The target was a GNAT family acetyltransferase.

Target sequence: MSEIKIRNMTIDDLPKIYRLGEKVFTLNKYPNLHRVWDENEVVEFFVNDKESCFVAVDEKNEIAGFILSYIIHKASIRYGYLVWLCIDKQYEKQGIASILFDKFLEHMKKNDVETVIVDVEKSNEKALNFFRNKGFSSPKEQIYLTLNLKDKK

Starting minibinder sequence: GLTLELMIKIFEKQAEKVRSKELPYYDGMHKIAVKAGDKKYAKYYAEEYKEADRRYTDAMAFLAKEYAQQ

This is the structural model for those sequences.
């Protein structure tokens, strides 16, 4: 139990983060996901805002979970956008998601972020309940539309 | 898979985007704000430039290290 530490992601973490997300984030489970989990995604979070990204690691430095997020900077206001939250199945139900989220929130507060945004599929009741319990409110539904340009002539 | 070879390629693409698009954009917007006497936006774009420059420098440090090992 003294095994889980939360820290910022490092460059050496990227392949492991990608592999974990590959197992969890599939189009078959989330058919309306507007973001694609690929190698570019993981590297882009590291390059663009690694200070807003956290990993939960065990004593062997194996990744139990992660948060990928970034701060959206407007001229007068800052938004925090939590994009990916992932817990390895072997580490579920140990409070790790809450520990990761608390670290993320601490970071956002230190950076004067006024509002935090998360997107959750309407059918994902576990995630909805988790974020509601963390104080998220006033959900707004979105319709995700696509146009396949390969079919247009 | 995210191999080292692929990481190098992605870092190269990201560094080029920052160098060729982000840095000139923030520099230009900063100069416009300064000329207009808009202290709020002048500070905003100077901070954005500084952050983009740091991201570029970090990417180039990684790439330089990897290139030296070839």
């Amino acid at each position: 139990m003294s095994e889980i530490k939360i820290r910022n992601m490092t460059i050496d973490d990227l392949p492991k983060i990608y592999r974990l997300g590959e197992k969890v984030f599939t189009l078959n489970k989330y058919p309306n996901l507007h973001r694609v989990w690929d190698e570019n995604e993981v590297v882009e979070f590291f390059v663009n805002d690694k200070e807003s990204c956290f990993v939960a690691v065990d004593e062997k430095n194996e990744i139990a979970g992660f948060i990928l997020s970034y701060i959206i900077h407007k001229a007068s206001i800052r938004y925090g956008y939590l994009v990916w939250l992932c817990i390895d199945k072997q580490y579920e139900k140990q409070g790790i998601a809450s520990i990761l989220f608390d670290k993320f929130l601490e970071h956002m507060k230190k950076n004067d972020v006024e509002t935090v945004i998360v997107d959750v599929e309407k059918s994902n009741e576990k995630a909805l309940n988790f974020f509601r319990n963390k104080g998220f409110s006033s959900p707004k539904e979105q319709i995700y539309l696509t146009l396949n340009l390969k079919d247009k002539k | 898979g995210l191999t080292l070879e692929l990481m190098i390629k992605i870092f190269e693409k990201q560094a080029e985007k920052v160098r060729s698009k982000e840095l000139p954009y923030y520099d230009g917007m900063h100069k416009i704000a300064v000329k207009a006497g808009d202290k709020k936006y002048a500070k905003y774009y100077a901070e954005e430039y500084k952050e983009a420059d740091r991201r570029y420098t970090d990417a180039m440090a990684f790439l330089a290290k990897e290139y030296a090992q070839q």

None of these binders was made or tested, and all structures and binding effects are predictions.

The first step changed glutamate 48 to histidine in the binder's second helix, where the glutamate only grazed the target's His73. Predicted binding stayed about the same. His48 rested more fully against His73, but the closer contact brought no evident benefit, and the starting design remained the parent sequence.

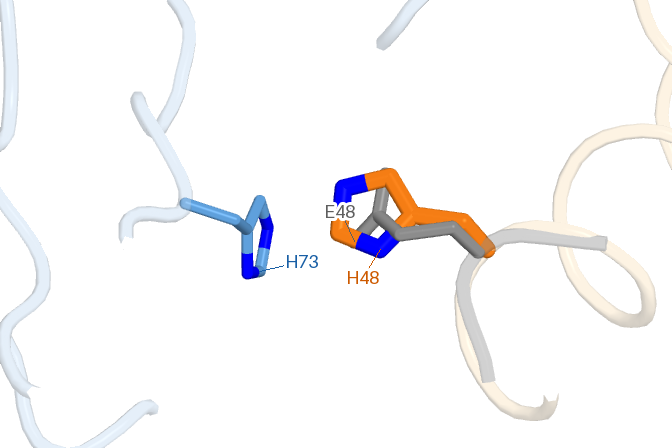
Glutamate 48 to histidine beside target His73, with the old side chain in gray, the new one in orange and the target in blue. Each close-up shows one of several predicted models, with close polar atoms joined by dashes; the text follows the consensus of the predictions, so the two can differ.

Next came tyrosine 44 to tryptophan in the same helix. The tyrosine lay against target His73, Lys74 and Ala75 and hydrogen-bonded to the His73 backbone. The predicted effect was neutral, so Tyr44 stayed. Tryptophan kept the packing and lost the hydrogen bond, while binder Glu47 gained a salt bridge to target Arg78 and binder Glu48 a hydrogen bond to His73. These changes may have cancelled out.

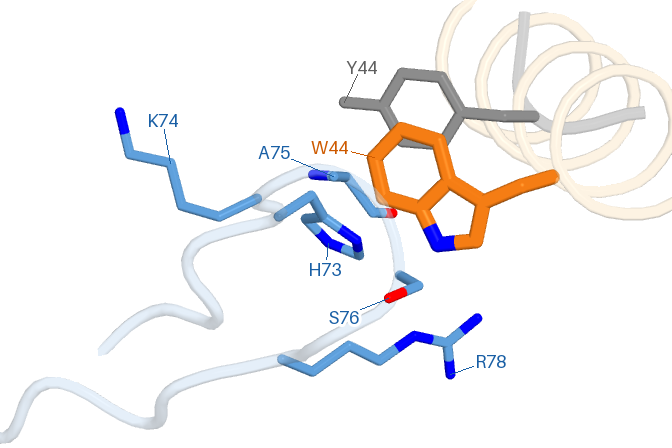
Tyrosine 44 to tryptophan, with target His73, Lys74, Ala75, Ser76 and Arg78.

One turn earlier, tyrosine 41 to leucine replaced a ring that leaned on target Ala75. By the model, the variant was about as likely to bind as the parent sequence, and it was not adopted. Leucine scarcely reached Ala75, suggesting that this contact contributed little.

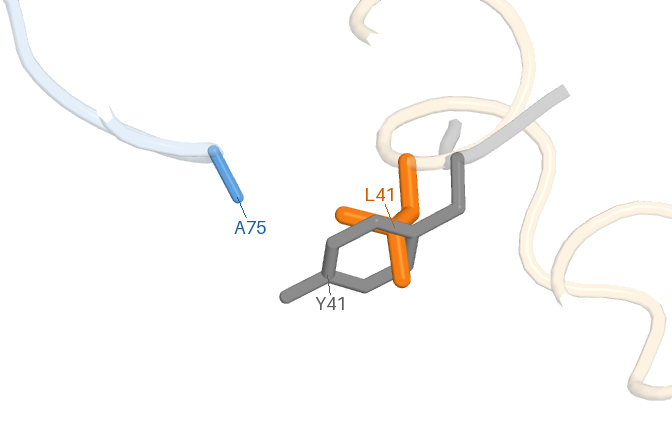
Tyrosine 41 to leucine near target Ala75.

In the binder's first helix, isoleucine 10 to leucine altered a side chain lying against Glu39, Asn40 and Val43 on a target helix. This variant was a better predicted binder and became the parent sequence. Leu10 touched the same residues, but binder Gln14 gained a hydrogen bond to target Asn40 and packing against Glu44, and binder Lys17 formed a salt bridge with that glutamate. Binder Arg55 lost contact with target Val47. Leucine branches farther from the backbone than isoleucine and generally suits helices better, which may have helped its neighbors settle against the target.

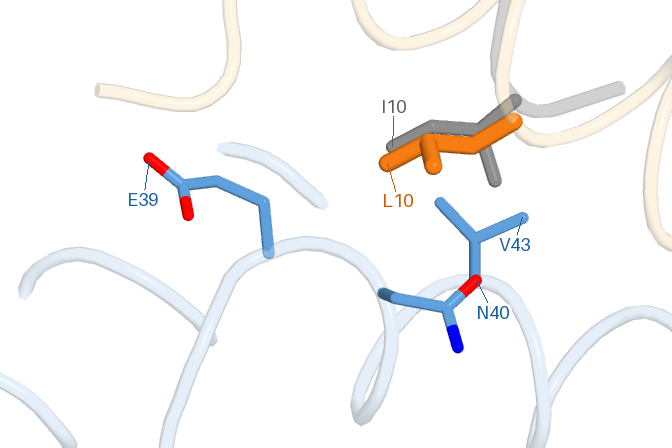
Isoleucine 10 to leucine, with target Glu39, Asn40 and Val43.

A turn farther along, the next step changed glutamine 14 to arginine. The glutamine hydrogen-bonded to target Asn40 and Asn48 and touched Glu44 and Val47. The predicted effect was negative, and Gln14 was kept. Arginine preserved the packing and formed a salt bridge with Glu44, but the asparagine hydrogen bonds disappeared, as did binder Lys17's bridge. It apparently traded one charge pair for another at the cost of well-placed amide contacts.

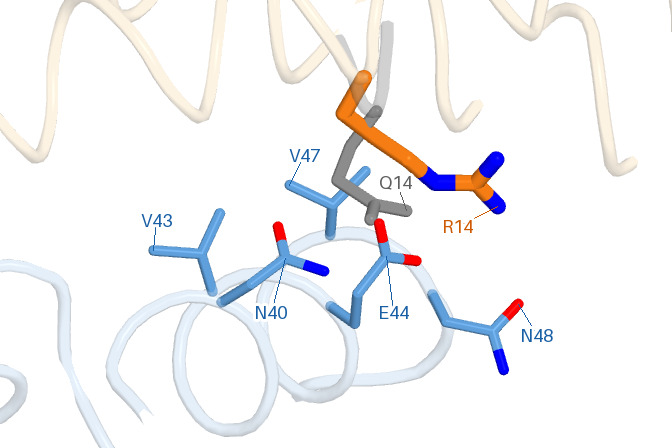
Glutamine 14 to arginine, with target Asn40, Glu44, Val47 and Asn48.

Leucine 10 to glutamine put a polar amide where the binder met target Glu39, Asn40 and Val43. The result was a much poorer predicted binder and was discarded. The model could not place it reliably, so no new contacts could be read. Burying an amide against valine without suitable hydrogen-bond partners was a plausible cause.

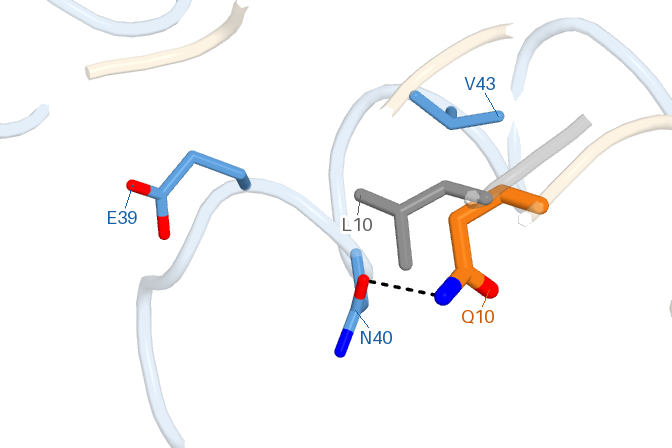
Leucine 10 to glutamine, with target Glu39, Asn40 and Val43.

Also in the first helix, methionine 7 to phenylalanine replaced a side chain touching target Leu14. The model rated this variant far less likely to bind, and Met7 stayed. No dependable bound arrangement emerged. Both residues are hydrophobic, but methionine can bend into spaces that a rigid ring cannot, so shape was probably the difficulty.

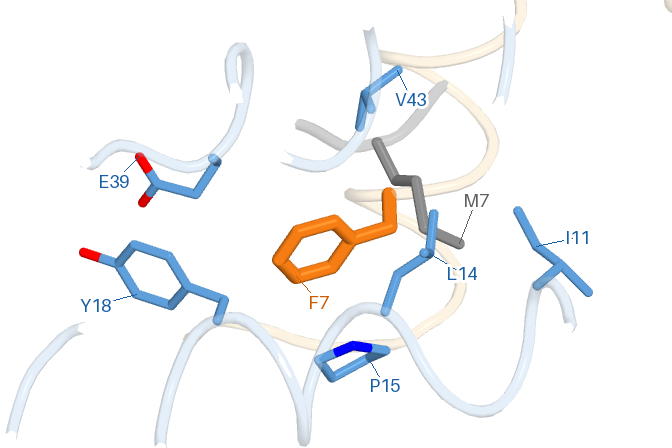
Methionine 7 to phenylalanine among target Ile11, Leu14, Pro15, Tyr18, Glu39 and Val43.

Tyrosine 41 to lysine revisited the second helix's contact with target Ala75. Predicted binding was essentially unchanged, and the parent sequence stood. Lysine made no lasting contact with the target, which reinforced the inference from leucine that position 41 carried little of the interface.

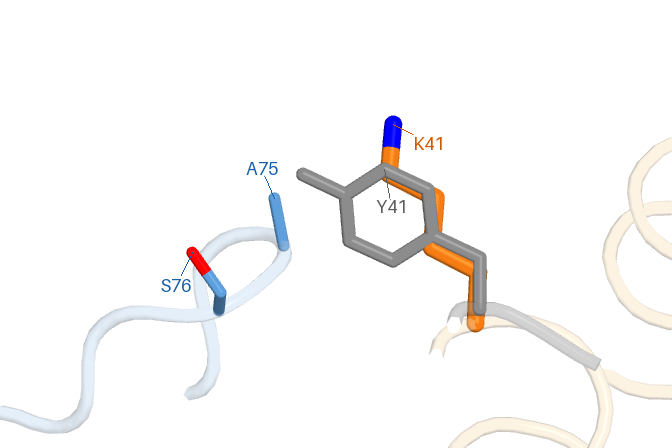
Tyrosine 41 to lysine near target Ala75 and Ser76.

Glutamine 14 to methionine exchanged the amide bonded to target Asn40 and Asn48 for a nonpolar chain of similar length. This gave a poorer predicted binder, which was set aside. Methionine still lay against target Glu44 and Val47, and binder Arg55 regained contact with Val47, but the hydrogen bonds and binder Lys17's salt bridge were lost. As with arginine, packing seemed unable to make up for those polar interactions.

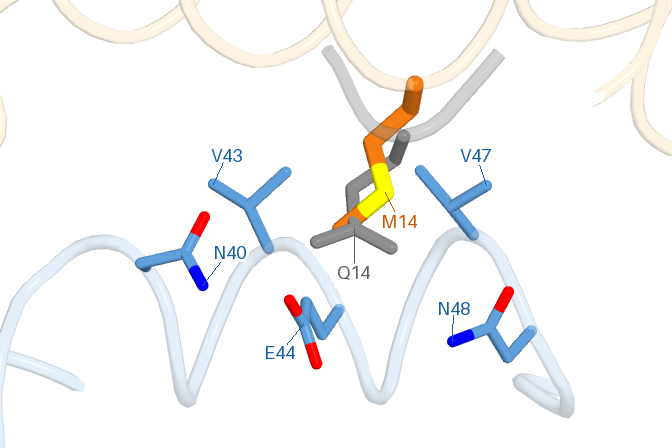
Glutamine 14 to methionine, with target Asn40, Glu44, Val47 and Asn48.

The following step combined leucine 10 to proline with glutamine 14 to tyrosine. Between them, the old residues contacted target Glu39, Asn40, Val43, Glu44, Val47 and Asn48. The predicted effect was strongly negative, and neither substitution was kept. The binder's position on the target became uncertain. Proline tends to disrupt helices and tyrosine cannot reproduce an amide's hydrogen bonding, but their contributions could not be separated.

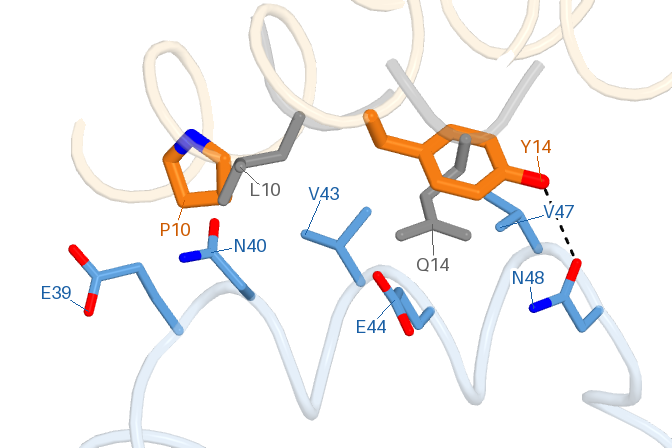
Leucine 10 to proline and glutamine 14 to tyrosine, with target Glu39, Asn40, Val43, Glu44, Val47 and Asn48.

Leucine 6 to glutamate was then paired with glutamine 14 to methionine. Leu6, in the first helix, rested on target Glu39, while Gln14 bonded to the target's Asn40 and Asn48. By the model, the pair made binding much less likely, and it was dropped. No trustworthy complex was obtained. Since Met14 alone had done less harm, Glu6 probably added to the loss.

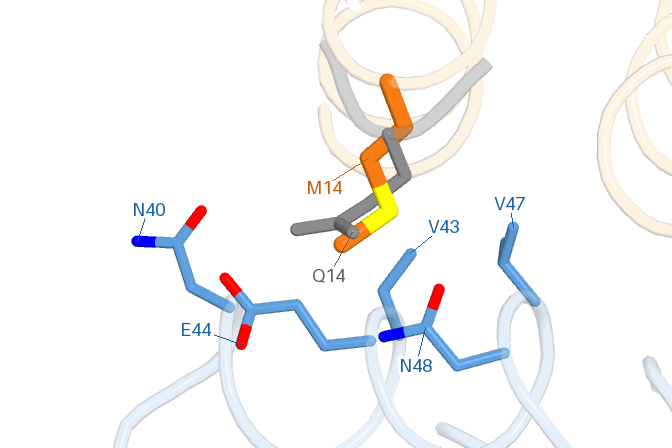
Glutamine 14 to methionine in the paired variant, with target Asn40, Glu44, Val47 and Asn48.

On its own, leucine 6 to glutamate changed just that contact with target Glu39. It too was a far poorer predicted binder, so Leu6 remained. The model again found no reliable placement, showing that this substitution sufficed for a large loss. The new carboxylate would likely repel Glu39, whereas leucine could cover the nonpolar stem of that side chain.

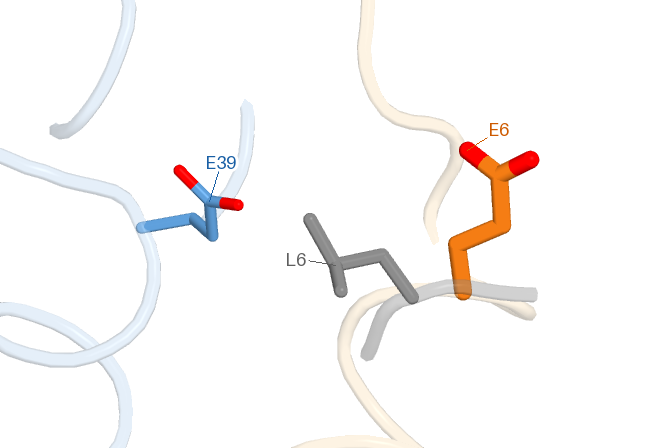
Leucine 6 to glutamate beside target Glu39.

Another step joined glycine 1 to methionine with leucine 10 to serine. Gly1, in the binder's opening loop, made a backbone hydrogen bond to target Glu39, and Leu10 covered Glu39, Asn40 and Val43. A large negative effect was predicted, and the parent sequence was retained. The complex was too uncertain for its contacts to be interpreted. Losing hydrophobic bulk at position 10 would fit the earlier glutamine result, although Met1 may also have contributed.

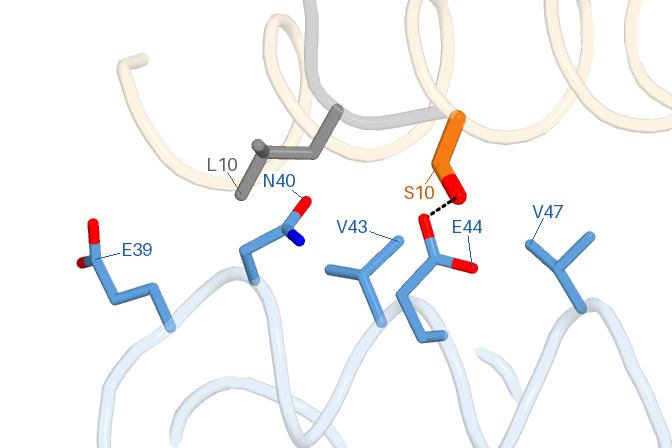
Leucine 10 to serine, with target Glu39, Asn40, Val43, Glu44 and Val47.

Leucine 2 to tryptophan enlarged a loop residue nestled among target Leu14, Pro15, Tyr18, Glu39 and Val43. The variant was less likely to bind, by the model, and was not carried forward. Tryptophan touched the same residues, so the contacts did not explain the decline. Its larger ring may simply have fitted less comfortably.

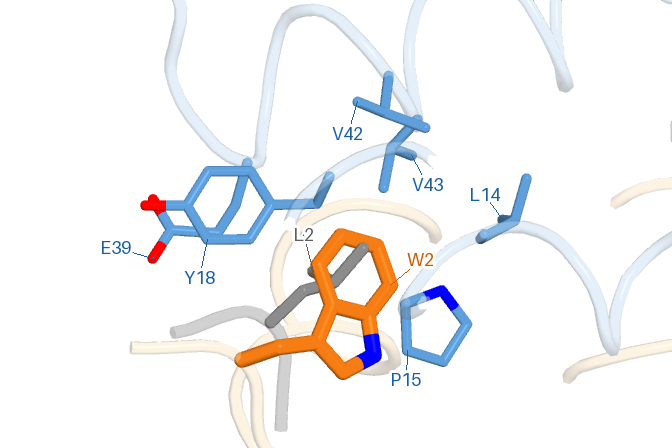
Leucine 2 to tryptophan among target Leu14, Pro15, Tyr18, Glu39, Val42 and Val43.

In the binder's second helix, glutamate 51 to arginine reversed the charge of a residue with no persistent target contact. The predicted effect was positive, and Arg51 joined Leu10 in the parent sequence. Arginine reached target His73, and binder Lys40 gained a hydrogen bond to target Ser76. Arginine's length and flat tip may have suited the histidine ring. The charge reversal could also have mattered, since packing against His73 from position 48 had not helped.

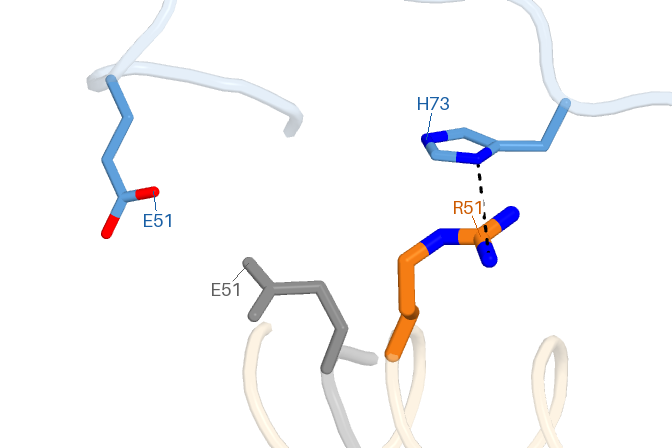
Binder glutamate 51 to arginine, with the target's own Glu51 and His73.

Methionine 7 to phenylalanine then returned alongside aspartate 58 to glutamate. In this parent sequence, Met7 touched target Leu14 and Pro15, and Asp58 in the second helix formed a salt bridge with target Lys50. The combination was a much poorer predicted binder and was rejected. Phe7 extended onto target Tyr18, Glu39 and Val43, while binder Leu2 lost Leu14 and Pro15 and binder Gly1 lost its hydrogen bond, as though the ring had displaced the opening loop. Glu58 kept the salt bridge but approached the like charge of target Glu51. Phe7 had been very damaging alone, so any added cost of Glu58 remained unclear.

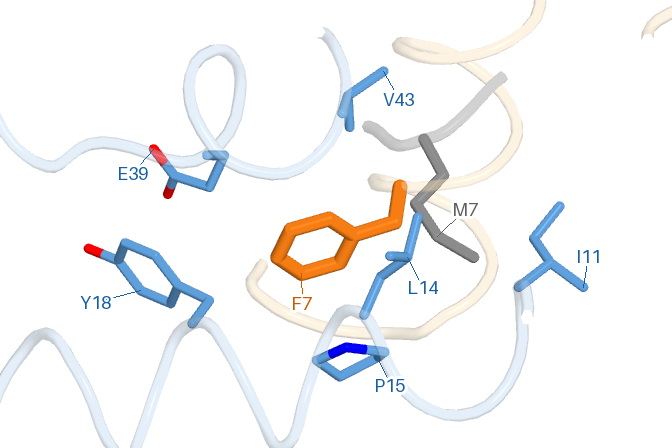
Methionine 7 to phenylalanine in the paired variant, with target Leu14, Pro15, Tyr18, Glu39 and Val43.

Valine 18 to isoleucine was tried together with tyrosine 44 to phenylalanine. Val18, in the first helix, had no stable target partner, while Tyr44 touched target Lys74 and Ala75 and bonded to the His73 backbone. The model judged this variant more likely to bind, and both substitutions entered the parent sequence. Ile18 just brushed target Val47, and Phe44 lay against His73, Lys74 and Ala75 without the hydrogen bond. Binder Glu48 also settled against His73, and binder Arg55 bonded to the Val47 backbone. Closer packing around His73 may have helped, but neither substitution was examined alone.

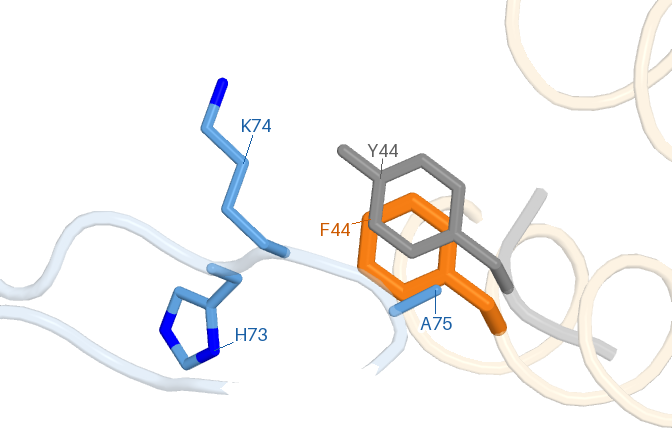
Tyrosine 44 to phenylalanine, with target His73, Lys74 and Ala75.

Glutamate 48 to aspartate and phenylalanine 62 to arginine changed second-helix residues that touched target His73 and Ile11, respectively. Their predicted effect was sharply negative, and both were left behind. The shorter Asp48 hardly reached His73, while Arg62 still met Ile11. Binder Lys40 lost its contacts with target Ala75 and Ser76, and binder Arg55 lost its bond to the target's Val47 backbone. A charge beside hydrophobic Ile11, looser packing at His73, or both could have been responsible.

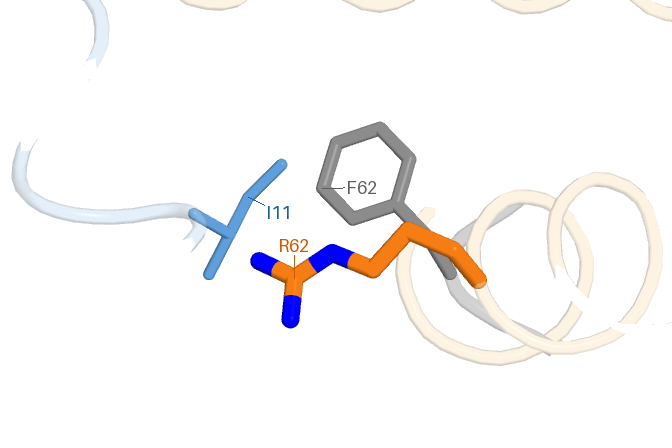
Phenylalanine 62 to arginine beside target Ile11.

The best design overall carried isoleucine 10 to leucine, valine 18 to isoleucine, tyrosine 44 to phenylalanine and glutamate 51 to arginine. It was a far better predicted binder than the starting design, with a confidently modelled interface.

Final sequence: GLTLELMIKLFEKQAEKIRSKELPYYDGMHKIAVKAGDKKYAKFYAEEYKRADRRYTDAMAFLAKEYAQQ

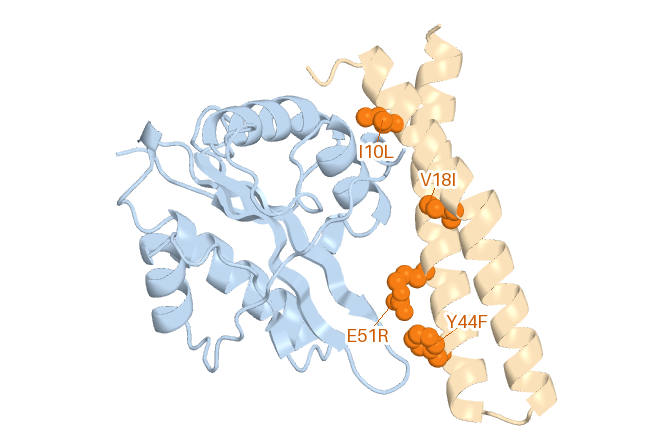
The final complex, with the target in pale blue, the binder in pale orange and the side chains that differ from the start as orange spheres.

Against the target's helices, the predictions favored a hydrophobic binder face of Leu2, Leu6, Met7 and Leu10, supported in the model by Phe11 and Phe62. Shape mattered, with leucine preferred to isoleucine at position 10 and aromatic replacements disfavored at 2 and 7. Beside that face, they favored the amide of Gln14 over arginine or methionine, accompanied by salt bridges from binder Lys17 to target Glu44 and from binder Asp58 to target Lys50, and by hydrogen bonds from binder Arg55.

Around target His73 and the adjoining loop, the favored design had arginine at binder position 51 and an aromatic ring at 44, where phenylalanine did best in company with Ile18. Position 41 tolerated both replacements. The clearest things to avoid, by the predictions, were a negative charge at 6, a rigid ring at 7, a polar side chain at 10, and the pairing of Asp48 with Arg62.